Substitutions in a minibinder against a stress-response A/B barrel domain-containing protein

The target is a stress-response A/B barrel domain-containing protein.

Target sequence: MPTSTGPHLVHCVYFRLKDRTEANVTALVDACKQYLNVQAGILYFAAGRLAKDLNRAVNVQDWDVALTIVFVDSAHHDAYQDDPTHQRFIDENRETWDSVRVFDSLVDPA

Starting binder sequence: QNFSGKFSEELLEFFGRMYNELWELGAKELKKRILEAAKSRGYSQEEAEYLYFEAYKHSDYQI

Folding the sequences together gives this model.
């Protein structure tokens, strides 16, 4: 497998929408897929919605759209942040966000 | 155009702070205000767009 060397950077972003309809959730998920899966060095890319049925006390449910990207290293994350399509995604969608939270971790592949 | 190295770190940090201060205005107004501030300093449209991108990069709101 080509992912044996680490550490990799896992970039997790959780968006809460101002208007939390299913149509708006779908639109943001589609925008993530359209604009953001463009850089070399992305090992895993997924965008989706809150799994509402998982509602134990430890489940955080105050968001609507999750973006998960695993970059091979920090340099490829930096290239992603530098990409004009990333800025275009923000410019076109930021008005719909009530909040955004980012969780970045360095991980060692098993 | 490649503007790397043309602008001082102090200037880029200034625009980064402006990005932070204006975040709550929403994306359209934020961009408008940053571009206007750059153009008022005598920068071209292309330079202003670069400074807007660098403001994002020097802000607390990188996502």

All structures and all effects of sequence changes described here are computed, not measured.

Trial 1 makes p.Ala27Leu, enlarging a small side chain in a binder loop. The parent sequence, meaning the best design so far, is the starting binder, which has no reliable placement on the target, so we cannot say what Ala27 touches. Predicted binding worsens. The leucine variant is not placed reliably either, leaving no contacts to explain the loss.

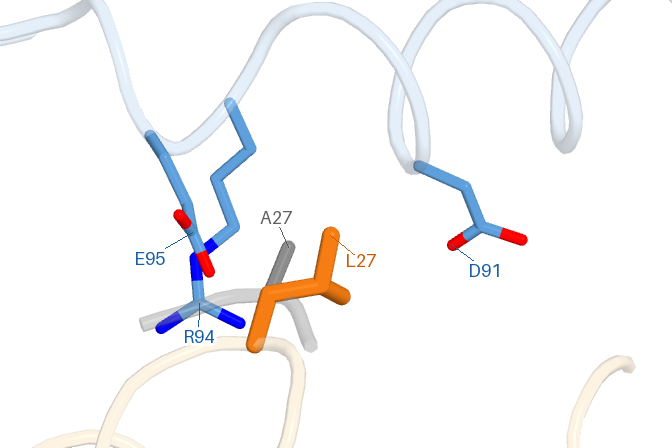
The binder's p.Ala27Leu with target Asp91, Arg94 and Glu95, showing the old side chain in gray, the new one in orange and target residues in blue. Here and below, any dashes link polar atoms that lie close in one sampled model; the discussion ignores those that don't recur across predictions.

Trial 2 combines p.Phe53Ser and p.Tyr56Gln, replacing aromatic residues of the binder's third helix whose partners are unknown. Judged against the parent sequence, the effect is a reduction in predicted binding. The pose remains uncertain, though smaller polar groups would plausibly offer less surface to bury than the rings do.

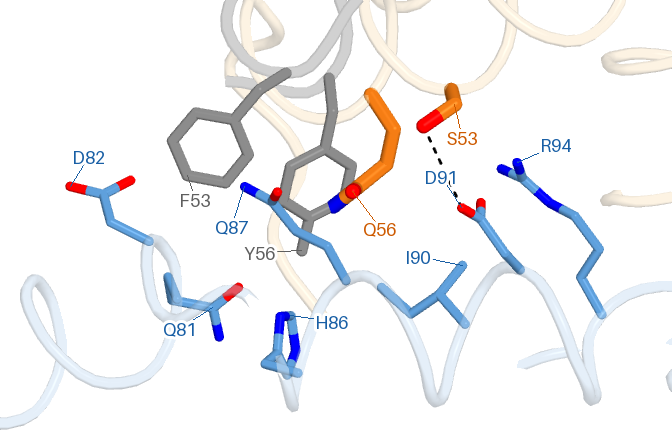
The binder's p.Phe53Ser and p.Tyr56Gln, with target residues including Gln81, Asp82, Gln87 and Ile90.

Trial 3 pairs p.Trp23Asp in the binder's first helix with p.Ala27Tyr in the following loop, both at sites without assignable contacts. The substitutions reduce predicted affinity, and no dependable pose emerges. Aspartate gives up a large nonpolar surface and is a poor helix former, but the tyrosine could also be responsible.

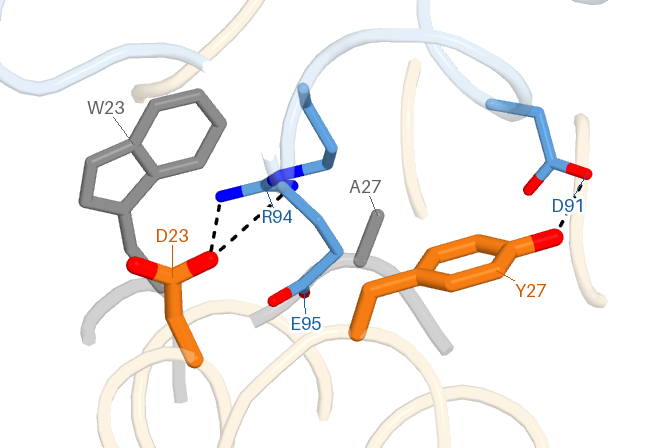
The binder's p.Trp23Asp and p.Ala27Tyr, with target Asp91, Arg94 and Glu95.

Trial 4 makes p.Gly26Arg in that loop and p.Ile63Asn at the binder's C terminus. Neither original residue has a defined partner. Modelled binding weakens, with the placement still unresolved. Losing either glycine's backbone freedom or the terminal hydrophobic group might account for it.

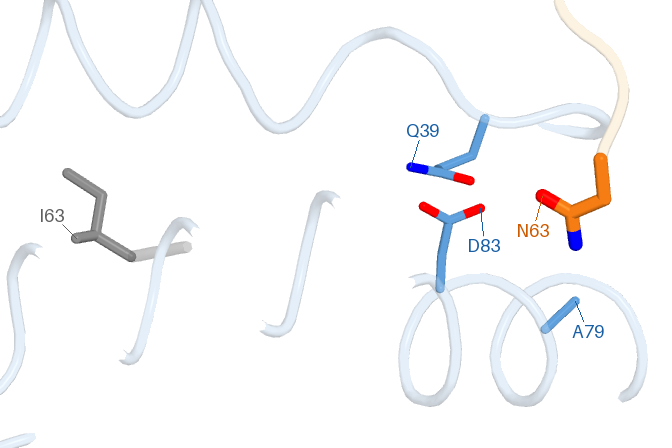
The binder's p.Ile63Asn, with the old binder superposed on the new pose and target Gln39, Ala79 and Asp83 drawn.

Trial 5 changes neighbouring binder loop residues, again of unknown contacts, through p.Gly26Phe and p.Ala27Gln. The computed effect on binding is a reduction. The loop may accommodate the added bulk poorly, although there is no trustworthy complex in which to check this.

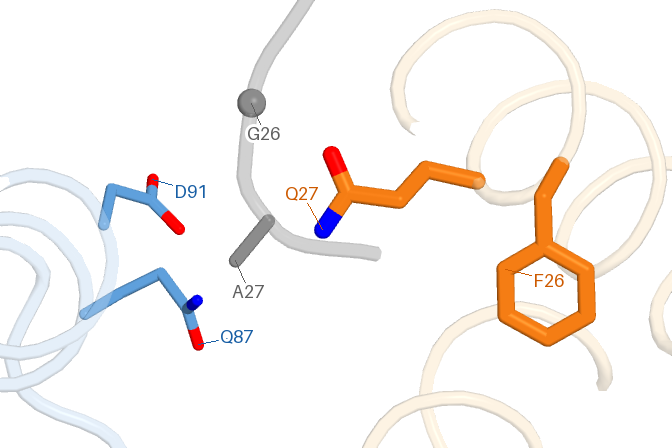
The binder's p.Gly26Phe and p.Ala27Gln, with the old binder overlaid on the new pose and target Gln87 and Asp91 drawn.

Trial 6 uses p.Ala27Lys to put a long, positively charged side chain in place of the binder's loop alanine, whose surroundings on the target remain undefined. The substitution lowers expected affinity. Added positive charge here is apparently not enough to settle the binder on the target.

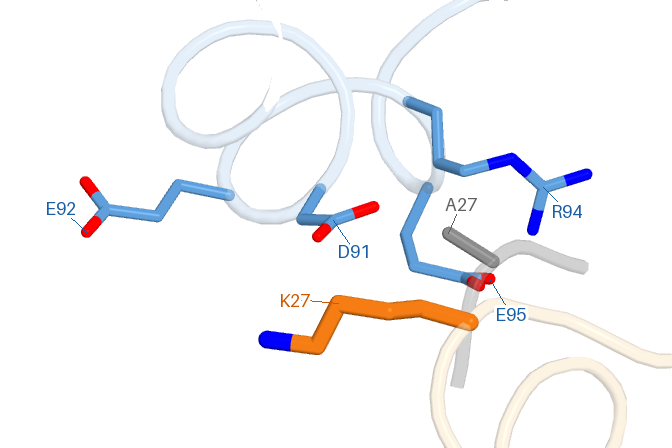
The binder's p.Ala27Lys, with target Asp91, Glu92, Arg94 and Glu95.

Trial 7 joins p.Trp23Asp to p.Lys31Val in the binder's second helix, with no established contacts for either old residue. Predicted binding declines and the pose stays doubtful. Both variants carrying Asp23 have now lost ground, which suggests that the tryptophan is useful, though neither tests it alone.

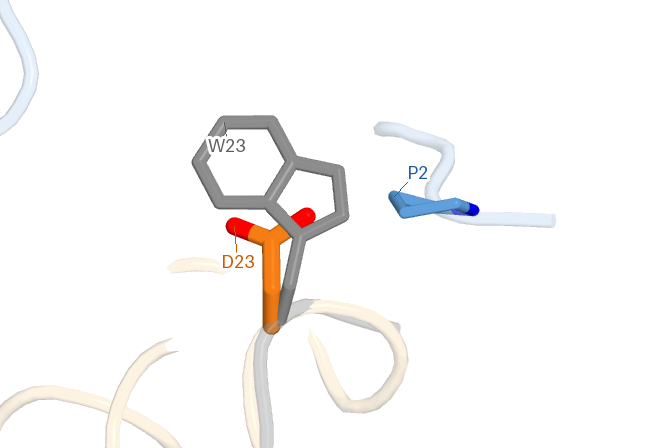
The binder's p.Trp23Asp, with the old binder superposed on the new pose and target Pro2 drawn.

Trial 8 makes p.Gly26Val in the binder's loop and p.Tyr52His in its third helix, where the original contacts cannot be read. Relative to the parent sequence, the effect is weaker modelled binding, again without a credible pose. Every replacement of Gly26 has accompanied a loss, perhaps because the turn needs glycine, but always alongside another substitution.

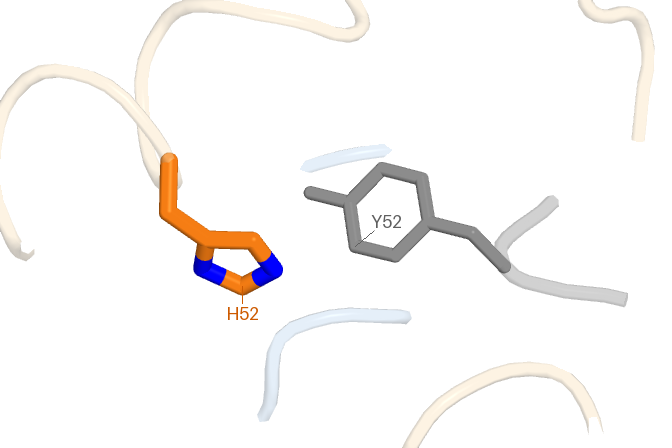
The binder's p.Tyr52His, with the old binder overlaid on the new pose and no target residue near enough to draw.

Trial 9 returns to the binder's third-helix aromatics, still without known partners, with p.Phe53Asn and p.Tyr56His. The substitutions reduce computed affinity. No contacts can be trusted, but the agreement with trial 2 suggests that at least one of these positions prefers its large aromatic ring.

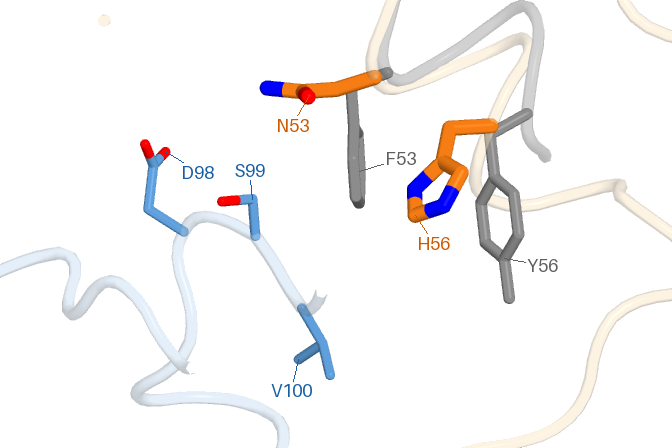
The binder's p.Phe53Asn and p.Tyr56His, with the old binder superposed on the new pose and target Asp98, Ser99 and Val100 drawn.

Trial 10 makes p.Ile63Trp, enlarging the binder's terminal residue, which has no assigned site on the target. Binding is predicted to worsen. The placement is still uncertain, but since both side chains are hydrophobic, size or shape may matter here.

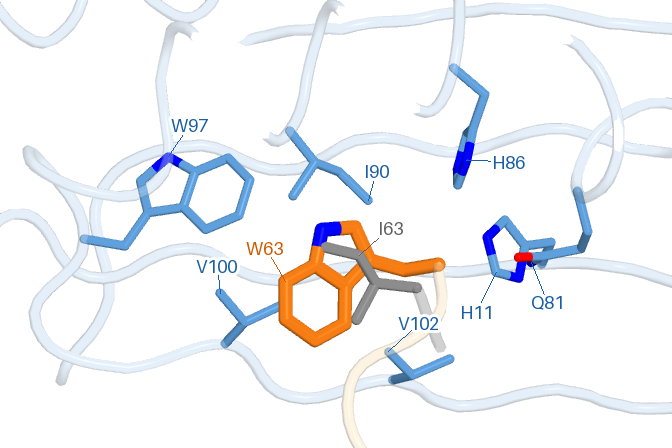
The binder's p.Ile63Trp, with target residues including Ile90, Trp97, Val100 and Val102.

Trial 11 combines p.Lys31Arg and p.Ile63Val, conservative changes to binder residues whose contacts are undetermined. The effect on predicted binding is a reduction, with no firm pose to interpret. Valine may be too short where tryptophan was too large, although the arginine confounds that reading.

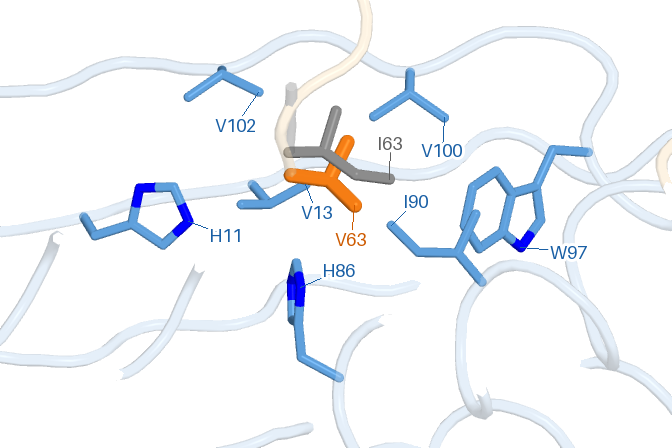
The binder's p.Ile63Val, with target residues including Val13, Ile90, Trp97 and Val100.

Trial 12 removes a ring from the binder's first helix with p.Tyr19Met and adds a hydroxyl to its third with p.Phe53Tyr. What the old residues touch is unknown. The pair lowers modelled affinity, and the complex is too uncertain to show why.

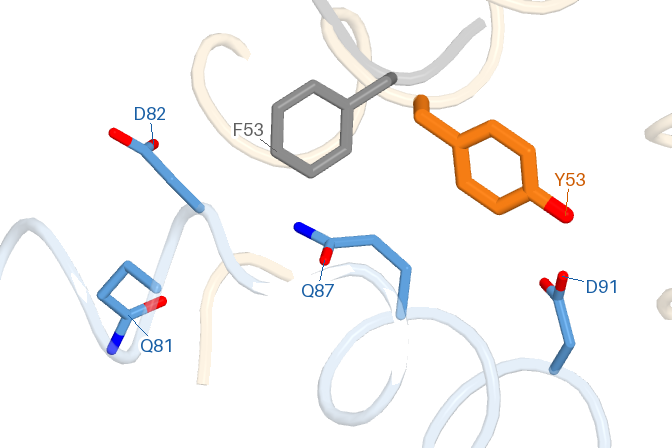
The binder's p.Phe53Tyr, with target Gln81, Asp82, Gln87 and Asp91.

Trial 13 shortens an acidic side chain in the binder's third helix with p.Glu46Asp and adds a positive charge to its tail with p.Gln62Lys. Neither old residue has known contacts. Predicted binding improves, and this variant becomes the parent sequence.

The binder now has an interpretable pose. Its Lys62 lies against target Gln81 and forms a salt bridge with target Asp82, while its Asp46 makes no consistent contact. Charge pairing that helps anchor the tail is the likelier explanation, but the substitutions are not tested separately.

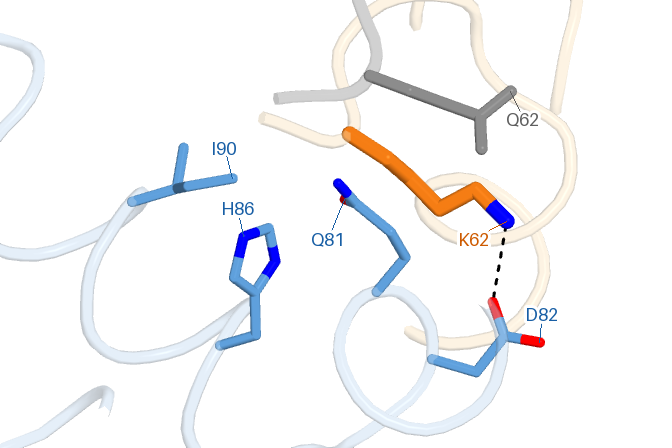
The binder's p.Gln62Lys, with target Gln81, Asp82, His86 and Ile90.

Trial 14 makes p.Ala27Gln and p.Tyr52Gln. In the parent sequence, binder Ala27 rests against target Asp91 and Arg94 and has a backbone hydrogen bond to target Glu95. Binder Tyr52 packs against target Gln87 and Asp91, hydrogen bonding to the latter. The effect on predicted binding is roughly neutral, and the parent sequence is retained.

Binder Gln27 keeps the alanine's contacts, reaches target Ile90 and hydrogen bonds to target Asp91, whereas binder Gln52 only grazes target Gln87. Elsewhere, binder Lys31 gains packing and a salt bridge with target Asp91, and binder Phe53 gains a backbone hydrogen bond to target Gln87. In exchange, the binder loses Trp23's packing on target Ile90, Tyr56's hydrogen bond to the target Gln81 backbone and Lys62's salt bridge. The gains and losses plausibly cancel, so neither substitution need be neutral alone.

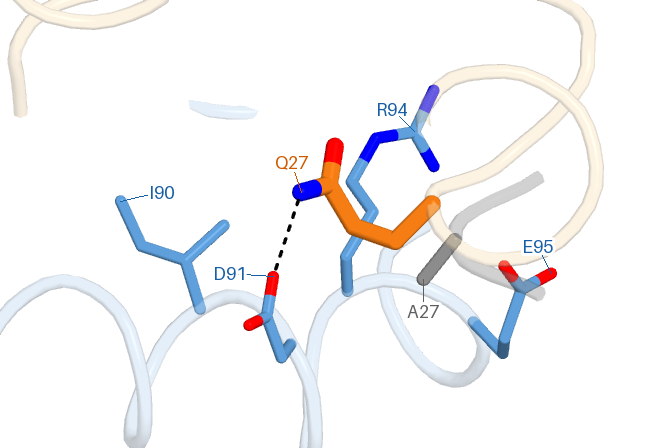
The binder's p.Ala27Gln, with target Ile90, Asp91, Arg94 and Glu95.

Trial 15 makes p.Glu29Asn, just before the binder's second helix, where the glutamate has no persistent contact with the target. The substitution greatly enhances predicted affinity and is carried into the parent sequence.

Binder Asn29 makes a backbone hydrogen bond to target Glu95, and its neighbours adjust. Binder Lys28 now packs against target Glu95, and binder Leu30 against target Arg94. Binder Trp23 trades target Ile90 for Trp97 and loses its backbone hydrogen bond to target Arg94, against which binder Ala27 no longer packs. Removing a negative charge near target Glu95 probably lets the loop sit closer, and asparagine may also suit the backbone geometry at the start of a helix. A residue can evidently matter even when it starts without a contact.

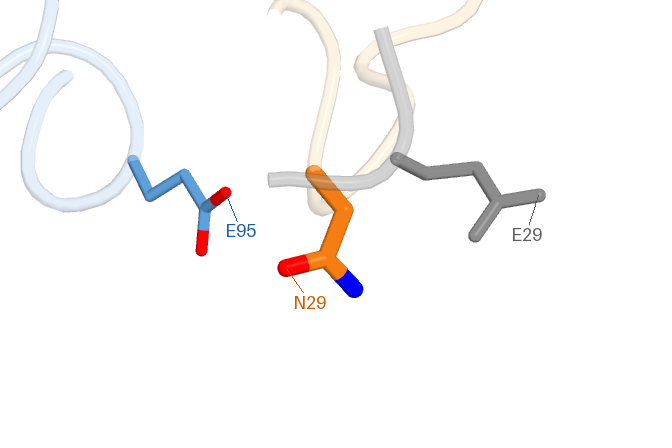
The binder's p.Glu29Asn, with target Glu95.

Trial 16 combines p.Tyr52Gln and p.Phe53Arg. Binder Tyr52 both packs against and hydrogen bonds to target Gln87 and Asp91, while binder Phe53 covers target Asp82, Asp83, Pro84 and Gln87. Modelled binding worsens sharply, and the parent sequence stands.

Binder Gln52 scarcely reaches target Gln87, and Arg53 finds no stable partner despite the target's nearby aspartates. The binder also loses Asn29's backbone hydrogen bond, a salt bridge from Lys31 to target Asp91 and Lys62's packing on target Gln81, although its Trp23 regains the backbone bond to target Arg94. This patch seems to reward broad aromatic surfaces more than a flexible complementary charge. The arginine cannot take all the blame, since trial 14 tolerated Gln52 in a different background and with possible compensation from Gln27.

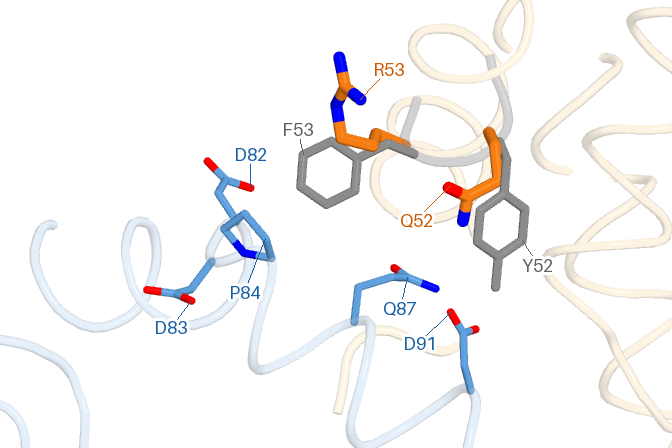
The binder's p.Tyr52Gln and p.Phe53Arg, with target Asp82, Asp83, Pro84, Gln87 and Asp91.

Trial 17 makes p.Glu21Leu in the binder's first helix and p.Tyr61Ile in its tail. Neither old residue consistently touches the target. Judged against the parent sequence, the effect is an improvement in predicted binding, and both substitutions are kept.

The new side chains make no lasting target contact either. However, binder Tyr19 gains a hydrogen bond to target Gln87 and binder Trp23 recovers its packing on target Ile90, while binder Lys28 no longer packs against target Glu95. The benefit is presumably indirect, perhaps through helix stability or the seating of the tail, and the contacts do not reveal which substitution supplies it.

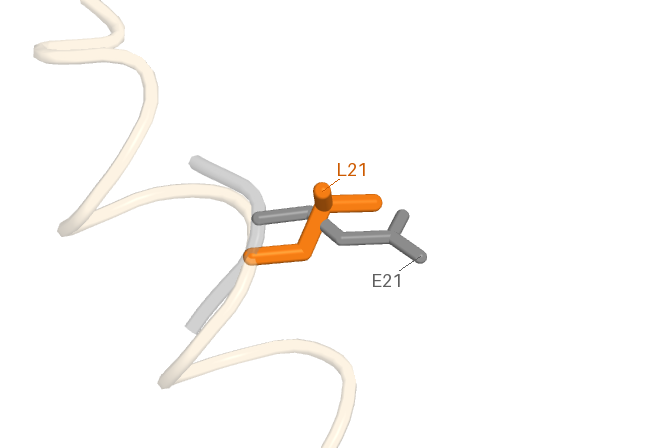
The binder's p.Glu21Leu, with no target residue near enough to draw.

The best design overall is that of trial 17, carrying p.Glu21Leu, p.Glu29Asn, p.Glu46Asp, p.Tyr61Ile and p.Gln62Lys. It is predicted to bind far better than the starting binder, and its interface is modelled with confidence.

Final binder sequence: QNFSGKFSEELLEFFGRMYNLLWELGAKNLKKRILEAAKSRGYSQDEAEYLYFEAYKHSDIKI

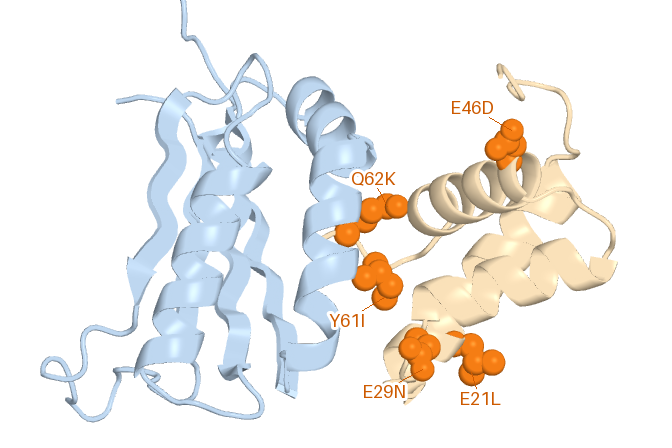
The whole final complex, with the target in pale blue, the binder in pale orange and side chains that differ from the start as orange spheres.

The predictions favor a binder that lays aromatic side chains along the target's largely helical stretch from Gln81 to Trp97. Binder Trp23 packs against target Ile90, Arg94 and Trp97, and binder Phe53 against target Asp82 and Pro84. Tyrosines add polar anchoring: binder Tyr52 packs and hydrogen bonds with target Gln87 and Asp91, binder Tyr56 bonds to target Gln81 while covering His86, Gln87 and Ile90, and binder Tyr19 bonds to target Gln87. At the C terminus, a medium-sized aliphatic residue appears to fit best, with binder Ile63 nestled among target Ile90, Trp97, Val100 and Val102 and making backbone hydrogen bonds to target His11 and Gln81.

Around this core, the predictions favor lysines at binder positions 31, 57 and 62. The first forms a salt bridge with target Asp91, and the others pack against target Asp82 and Gln81 respectively, the earlier Lys62 salt bridge being absent from the final model. They also favor a loop that can bring its backbone to the target, with binder Ala27 bonding to target Arg94, binder Leu30 packing on that same arginine, and a neutral Asn29 bonding to target Glu95. That asparagine is the one large gain traceable to a single substitution.

On the same evidence, the things to avoid are glutamate at binder position 29, tryptophan at 63 and, with less certainty, bulky residues at 26 or 27 and polar or charged replacements for the interface aromatics. Those last cautions rest mostly on paired substitutions or uncertain poses, and glutamine at 27 was tolerated in one combination.